# Minibinder replacements against 60S ribosomal protein L23

The target was eukaryotic 60S ribosomal protein L23.

Target sequence: MSLALPVGAVMNCADNSGAKNLYVIAVKGYKGRLNRIPVAAVGNMVMATVKKGKPELRKKVMMAVVIRQRKPWRRKDGVFIYFEDNAGVIVNAKGEMKGSAITGPVAKECAELWPRIASAAGTIF

Starting binder sequence: ERRRMLEQFADIVEVLEKYLRRVPDPEIEESAINLVKEWAEIFEPIMDKEARERFEKGFKEGNLEEVLKVVKELLQ

In silico complex, binder last:
Amino acid sequence: MSLALPVGAVMNCADNSGAKNLYVIAVKGYKGRLNRIPVAAVGNMVMATVKKGKPELRKKVMMAVVIRQRKPWRRKDGVFIYFEDNAGVIVNAKGEMKGSAITGPVAKECAELWPRIASAAGTIF
Amino acid sequence: ERRRMLEQFADIVEVLEKYLRRVPDPEIEESAINLVKEWAEIFEPIMDKEARERFEKGFKEGNLEEVLKVVKELLQ
């Protein structure tokens, strides 16, 4: 089982922006333990580049929000949950999506933090 | 709230500055600078004239180290 999404990880791009994947170059938000490798989890905003996708999207630094993660995590009710893949969607600094639709489920934790993503989600787990 | 977002901004700038040192690509550098500008606009209301001028100079010169210094000063 790999870490959630460390710097250097590749995740699927689940929106319809034209990006196929996202290479994580930085993790925003809460810092982990001191001197640990930065990792992202569902609901975290990351900085990423597109490695596969439309040419106009490649070689650009973009913000993305993690909507699914393969590494299990514990919810407040004590249930452990995980998804089949690691996936994110491209957003701007205000949390507005670049695409208009999301393929596949969005973790509840992500939807609670990001209203614009919740609105585009077809399924929230 | 503002302090938390400013801390996130500092993290973004620091990570981008480090990344560009390792992977010098002019197109990615231009994109990174534009992304930092977008974030900086959120904090324009708390910038004094000196801070704005230092940001603008850093953006024009591609000097993310100077931009990071300014952000850290705003955190103090």

All structures and effects on binding were predicted by a computational model, and none was measured.

## Step 1. Ala32 to Ser

Replacing binder Ala32 with Ser in helix 2 left predicted affinity essentially unchanged. Both side chains only grazed target Val61, so the added hydroxyl apparently found no useful partner. The starting sequence remained the working design.

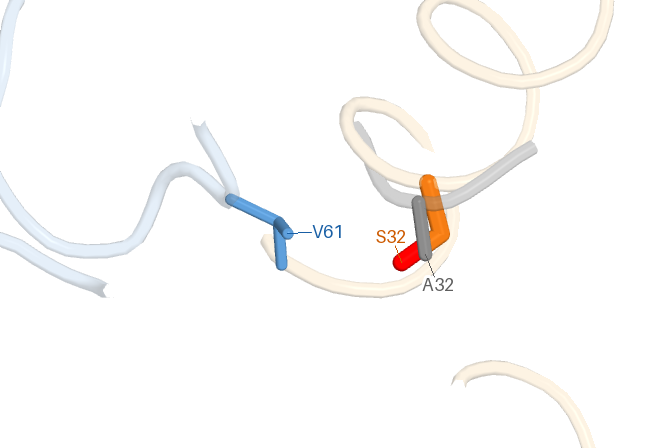
Ala32 to Ser beside target Val61, with the old side chain in gray, the new one in orange and the target in blue. Dashes in these pictures mark polar contacts in a single prediction; the description keeps to bonds found in a majority of the models.

## Step 2. Ile12 to Leu, Asp25 to Trp, Ile28 to Gln

With Ile12 to Leu, Asp25 to Trp and Ile28 to Gln, computed binding went down. Ile12 in helix 1 had rested against target Lys28 and Met47, while Ile28 in helix 2 and, marginally, loop residue Asp25 had met target Lys59. The variant could not be placed reliably, and no single replacement could be blamed.

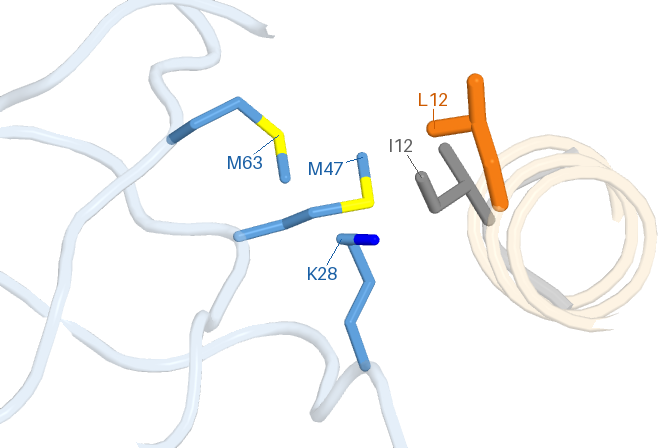
Ile12 to Leu, overlaid on the earlier pose, with target Lys28, Met47 and Met63.

## Step 3. Glu38 to Arg

Glu38 to Arg in helix 2 underperformed the working design in silico. The glutamate had brushed target Asn92 and Ala93, whereas the variant had no dependable binding position. A longer, positive side chain may suit this target loop poorly.

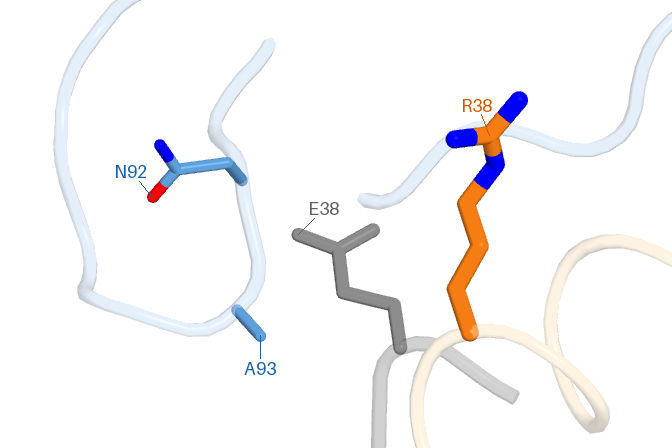
Glu38 to Arg beside target Asn92 and Ala93.

## Step 4. Glu17 to Ile, Glu30 to Gln, Glu53 to Arg

Together, Glu17 to Ile, Glu30 to Gln and Glu53 to Arg increased predicted affinity, and all three entered the working design. These positions, in helices 1, 2 and 3 respectively, made no lasting target contact before or after, so contacts did not explain the gain.

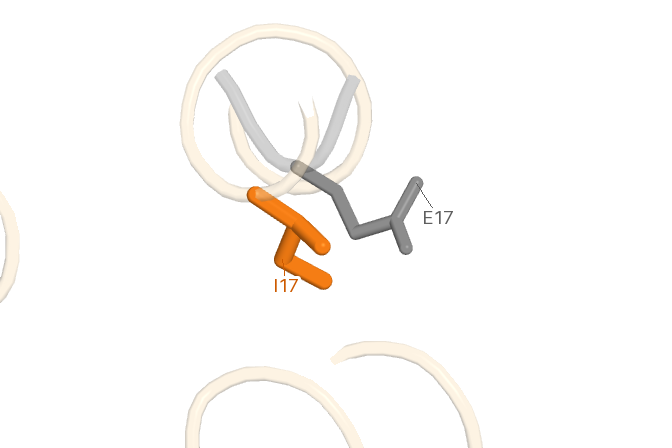
Glu17 to Ile, with no target residue near enough to draw.

## Step 5. Glu44 to Arg

The Glu44 to Arg variant was expected to be a weaker binder than the new working design. Its placement was uncertain, and since Glu44 in helix 2 had no regular target partner, the cause was unclear.

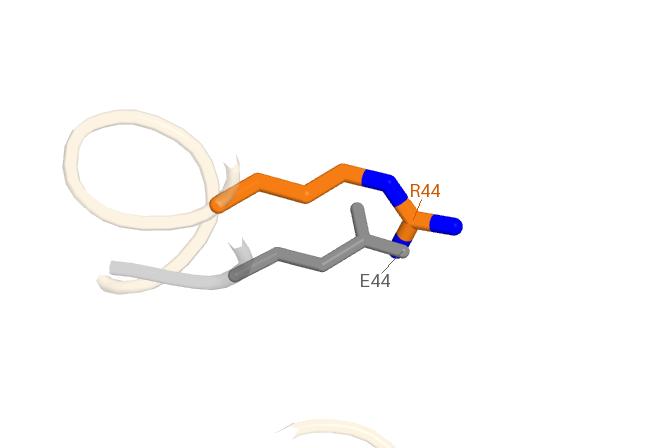
Glu44 to Arg, with no target residue in drawing range.

## Step 6. Glu7 to Trp, Asp11 to Gln, Ser31 to Trp

Combining Glu7 to Trp, Asp11 to Gln and Ser31 to Trp sent computed binding sharply down. In helix 1, Glu7 had been free and Asp11 had formed a salt bridge with target Arg33. Ser31 in helix 2 had lain against target Lys60 and hydrogen-bonded to the backbone of target Val61. No reliable complex emerged, perhaps because glutamine lacks the charge for the bridge and tryptophan is too bulky for the serine's site.

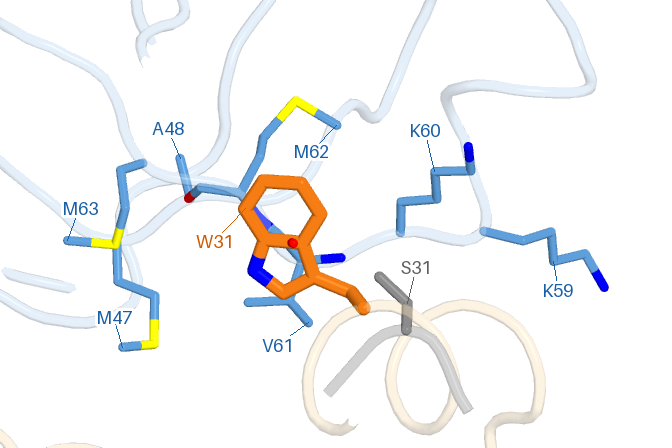
Ser31 to Trp, overlaid on the earlier pose, with target residues including Lys59, Lys60 and Val61.

## Step 7. Glu14 to Val, Leu16 to Phe, Tyr19 to Leu

Glu14 to Val, Leu16 to Phe and Tyr19 to Leu, all in helix 1, greatly decreased predicted affinity. Glu14 had no steady partner, but Leu16 had covered target Met47 and Val61, and Tyr19 had met target Ile25. The variant's position was unresolved. Although both new residues on this patch were hydrophobic, their shapes may have fitted it badly.

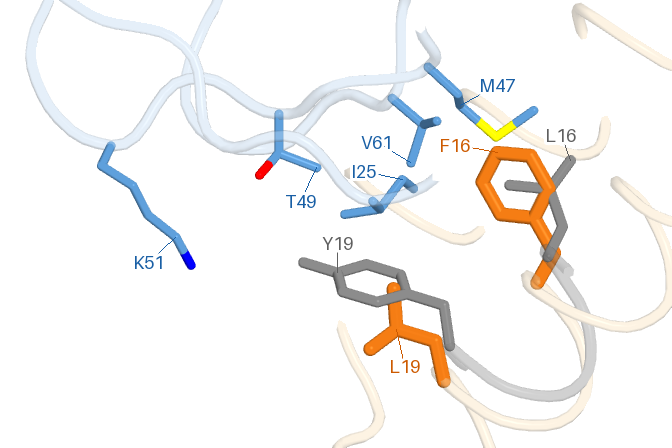
Tyr19 to Leu and Leu16 to Phe, overlaid on the earlier pose, near target Ile25, Met47 and Val61.

## Step 8. Glu27 to Lys

After Glu27 to Lys in helix 2, computed binding went down. Glu27 had lain alongside target Lys59, so the replacement probably brought two positive charges together. No trustworthy pose was available to confirm this.

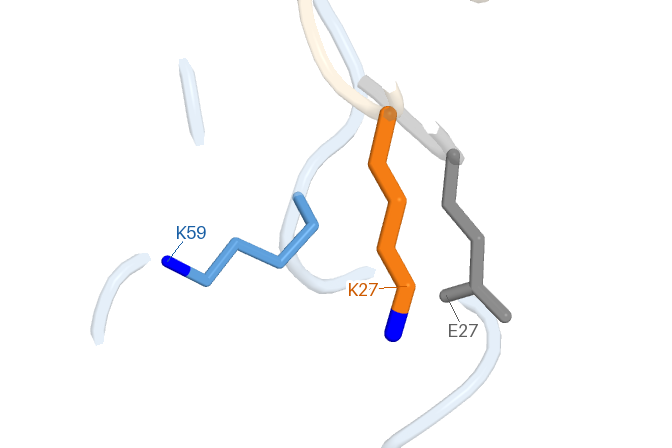
Glu27 to Lys beside target Lys59.

## Step 9. Phe43 to Ile

Phe43 to Ile in helix 2 outperformed the working design in silico and was carried forward. Neither side chain touched the target consistently, but binder Glu38 gained contact with target Ala93, and binder Trp39 with target Met63. The smaller residue may have let the helix settle more closely.

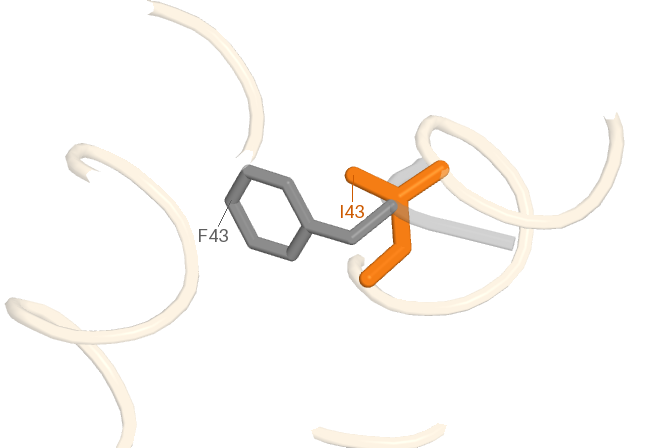
Phe43 to Ile, with no target residue close enough to show.

## Step 10. Val15 to Asn, Tyr19 to His, Glu38 to His

Val15 to Asn, Tyr19 to His and Glu38 to His gave a variant expected to be a much weaker binder. Val15 had sat against target Ala26 and Met47, Tyr19 against target Ile25, and Glu38 against target Asn92 and Ala93. The model could not settle on a complex, possibly because more polar residues now faced the hydrophobic strands.

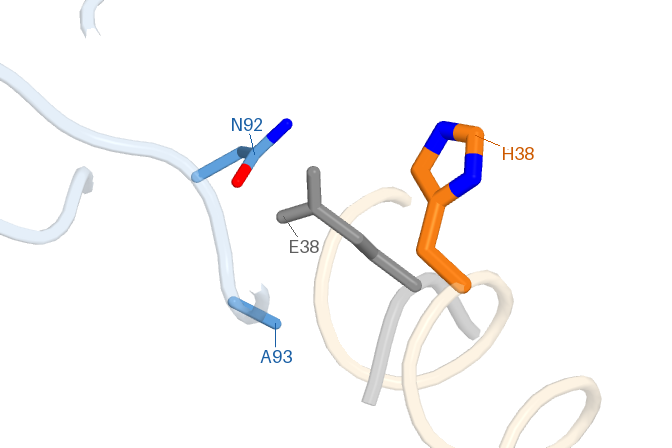
Glu38 to His, overlaid on the earlier pose, with target Asn92 and Ala93.

## Step 11. Ile42 to Asn

Ile42 to Asn in helix 2 decreased predicted affinity steeply. Isoleucine had leaned on target Ala93, and the more polar asparagine did not keep that contact. Binder Leu35 gained target Met47, but binder Val15 lost it and binder Glu38 lost target Asn92. The hydrophobic side chain had probably helped seat this end of the interface.

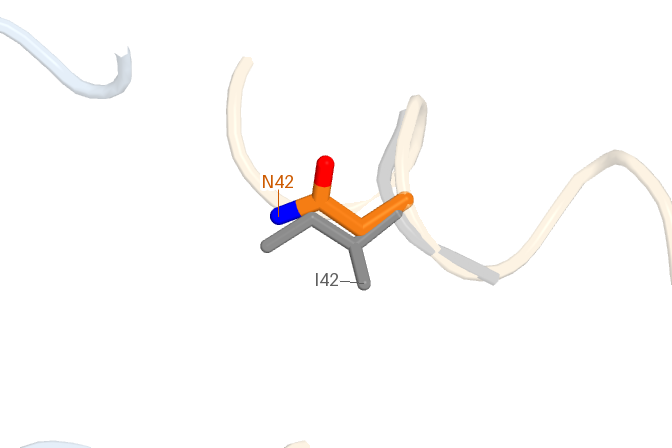
Ile42 to Asn, with the old binder overlaid on the new pose and no target residue near enough to draw.

## Step 12. Leu35 to Asp, Glu38 to Asp, Ile42 to Phe

The helix 2 combination of Leu35 to Asp, Glu38 to Asp and Ile42 to Phe heavily underperformed in silico. Leu35 had covered target Val61 and Met63, while Glu38 and Ile42 had met the target loop around Ala93. The variant lacked a credible placement. A charge on the hydrophobic strand surface was a plausible cause, though it was not tested alone.

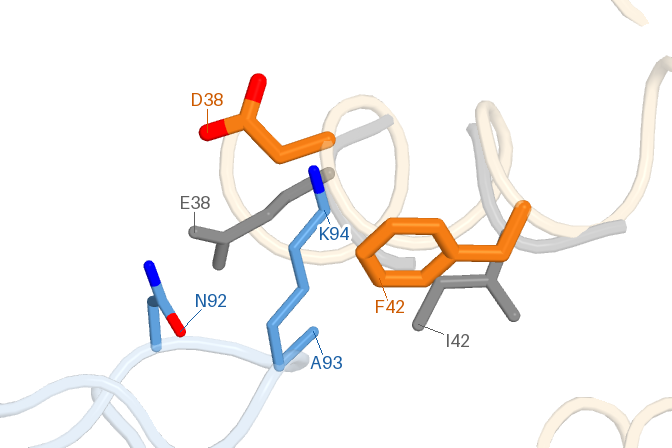
Ile42 to Phe and Glu38 to Asp, overlaid on the earlier pose, with target Asn92, Ala93 and Lys94.

## Step 13. Glu44 to Arg

When Glu44 to Arg was made in the design carrying Ile43, computed binding fell a long way. Neither residue engaged the target steadily. Binder Leu35 picked up target Met47 and binder Glu38 lost target Asn92, small shifts that did not account for so large a drop.

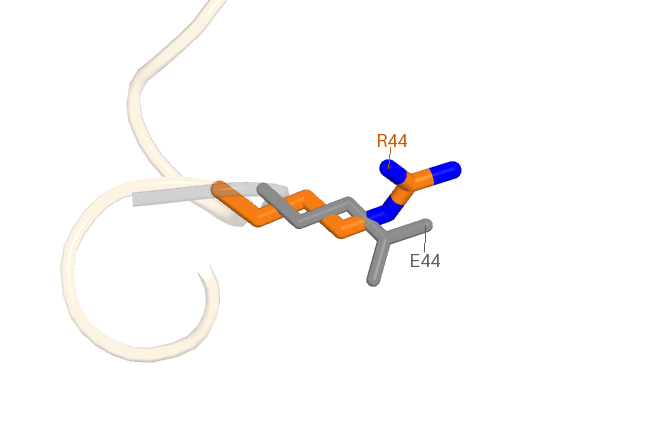
Glu44 to Arg, with no target residue close enough to appear.

## Step 14. Glu38 to Leu

With Glu38 to Leu, predicted affinity decreased greatly. Glutamate had fitted against target Asn92 and Ala93, and the leucine variant could not be positioned with confidence. Taken with the arginine result, this suggested that the loop favors an acidic or hydrogen-bond-accepting group.

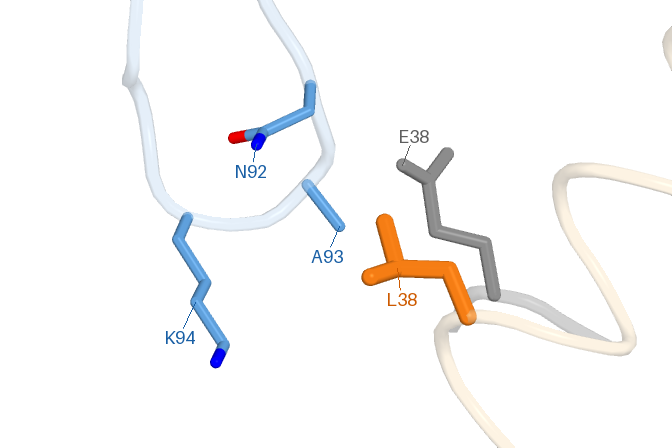
Glu38 to Leu, overlaid on the earlier pose, with target Asn92, Ala93 and Lys94.

## Step 15. Leu16 to Gly

Leu16 to Gly was expected to make a far weaker binder. Leucine had spanned target Met47 and Val61, whereas glycine only skimmed Met47. The salt bridge to target Lys59 passed from binder Asp25 to Glu27, binder Leu35 gained target Met47 and Met62, and binder Glu38 lost target Asn92 and Ala93. Glycine probably left a gap in the hydrophobic contact and may have loosened helix 1.

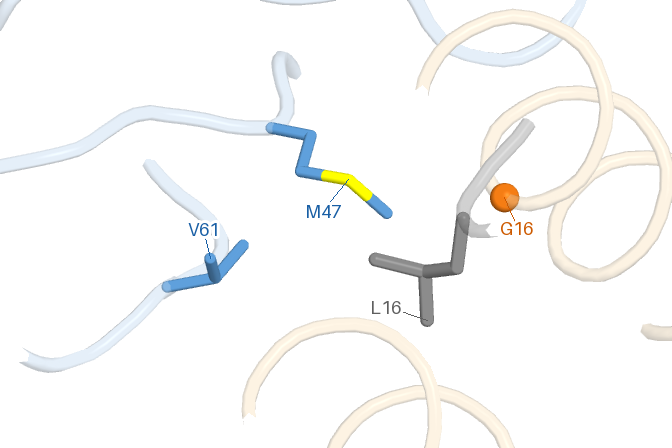
Leu16 to Gly beside target Met47 and Val61.

## Step 16. Trp39 to Arg

Trp39 to Arg in helix 2 underperformed in silico by a wide margin. Tryptophan had reached target Lys28, Met45, Met63 and Ala93, of which arginine kept only Ala93. The binder shifted, its Val15 leaving target Met47 and its Glu38 leaving target Asn92 and Ala93. A flexible, charged side chain seemed a poor substitute for a broad ring over the methionines.

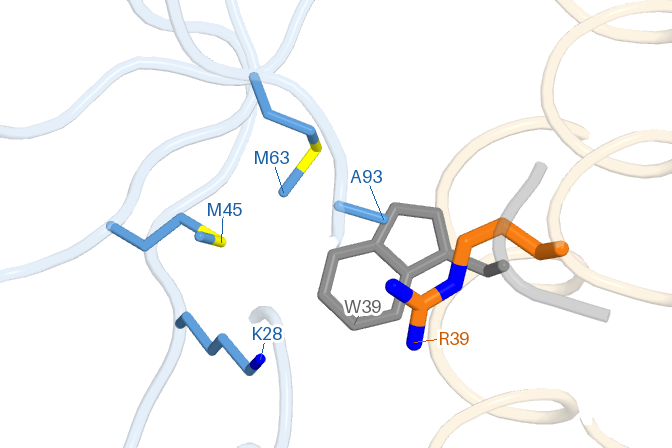
Trp39 to Arg with target Lys28, Met45, Met63 and Ala93.

## Step 17. Gln8 to Leu

Gln8 to Leu in helix 1 sent computed binding sharply up and joined the working design. Glutamine had hardly reached target Lys28, whereas leucine settled against it, presumably along the lysine's hydrocarbon stem. Binder Trp39 lost that lysine, but binder Glu7 and Asp11 both gained contact with target Arg33, Asp11 also forming a salt bridge.

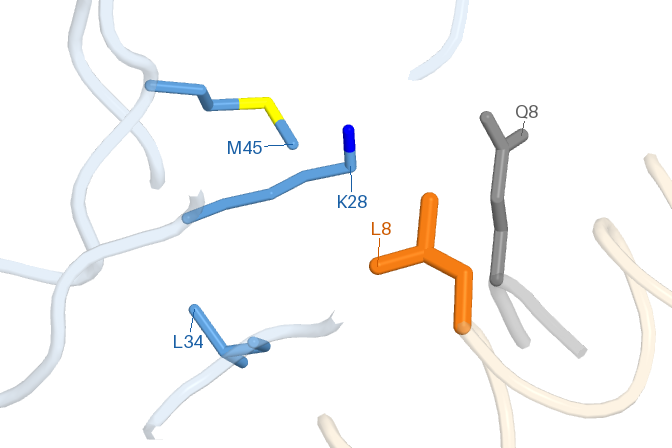
Gln8 to Leu with target Lys28, Leu34 and Met45.

## Step 18. Leu8 to Ser, Leu16 to Tyr, Tyr19 to Phe

Following Leu8 to Ser, Leu16 to Tyr and Tyr19 to Phe, predicted affinity decreased steeply. Leu8 had contacted target Lys28, Leu16 target Met47 and Val61, and Tyr19 target Ile25, Thr49 and Val61. The new arrangement was uncertain, but lost hydrophobic contact at position 8 or crowding at position 16 could have contributed.

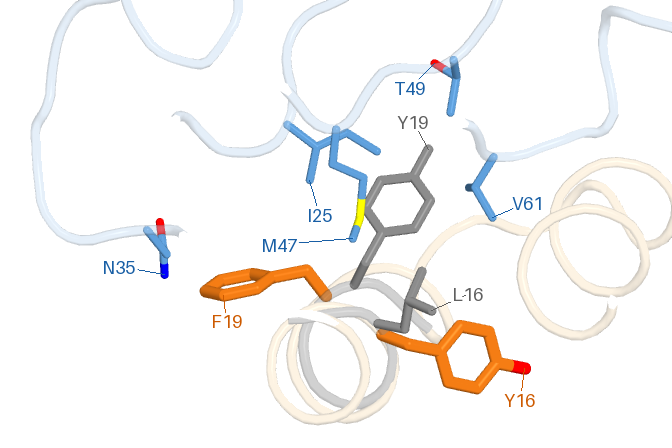
Tyr19 to Phe and Leu16 to Tyr, overlaid on the earlier pose, near target Ile25, Met47, Thr49 and Val61.

## Step 19. Glu7 to Leu, Ala32 to Phe, Leu35 to Val

The variant with Glu7 to Leu, Ala32 to Phe and Leu35 to Val was expected to bind much more weakly. Glu7 had met target Arg33, Ala32 had just reached target Val61, and Leu35 had lain across target Val61, Met62 and Met63. No convincing pose was found. Phenylalanine may have crowded the strand, or valine may have fallen short of it.

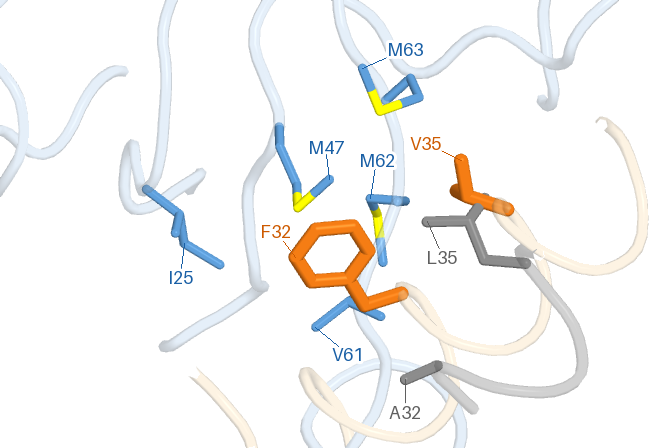
Leu35 to Val and Ala32 to Phe, overlaid on the earlier pose, near target Val61, Met62 and Met63.

## The final design

The best design came from step 17 and far outperformed the start in silico. It carried Gln8 to Leu, Glu17 to Ile, Glu30 to Gln, Phe43 to Ile and Glu53 to Arg.

Final binder sequence: ERRRMLELFADIVEVLIKYLRRVPDPEIEQSAINLVKEWAEIIEPIMDKEARRRFEKGFKEGNLEEVLKVVKELLQ

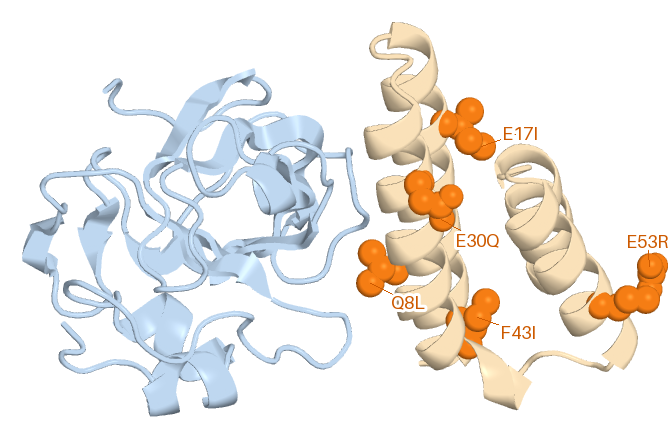
The final complex, with the target in pale blue, the binder in pale orange and side chains that differ from the start as orange spheres.

## What the target wanted from a binder

The predictions favored a closely fitted hydrophobic face over the target's strands. Binder Ile12, Val15, Leu16 and Tyr19 covered the patch around target Ile25, Met47 and Val61, and binder Leu35 and Trp39 extended it to target Met63 and Met45. Single replacements supported leucine at binder positions 8 and 16, a large aromatic at 39 and isoleucine at 42 and 43, the last apparently acting indirectly.

At the rim, the models favored acidic and small polar residues. In the final complex, binder Asp11 formed salt bridges with target Arg33 and Arg36, as did binder Asp25 and Glu27 with target Lys59. Binder Asp11, Ser31 and Glu38 hydrogen-bonded to the target backbone at Leu34, Val61 and Ala93, respectively.

The predictions disfavored positive charges at binder positions 27, 38, 39 and 44, as well as glycine at 16, leucine at 38 and asparagine at 42. Bulky rings at 16, 31 or 32 and polar residues at 15 or 35 also looked unfavorable, although these were tried only in combinations.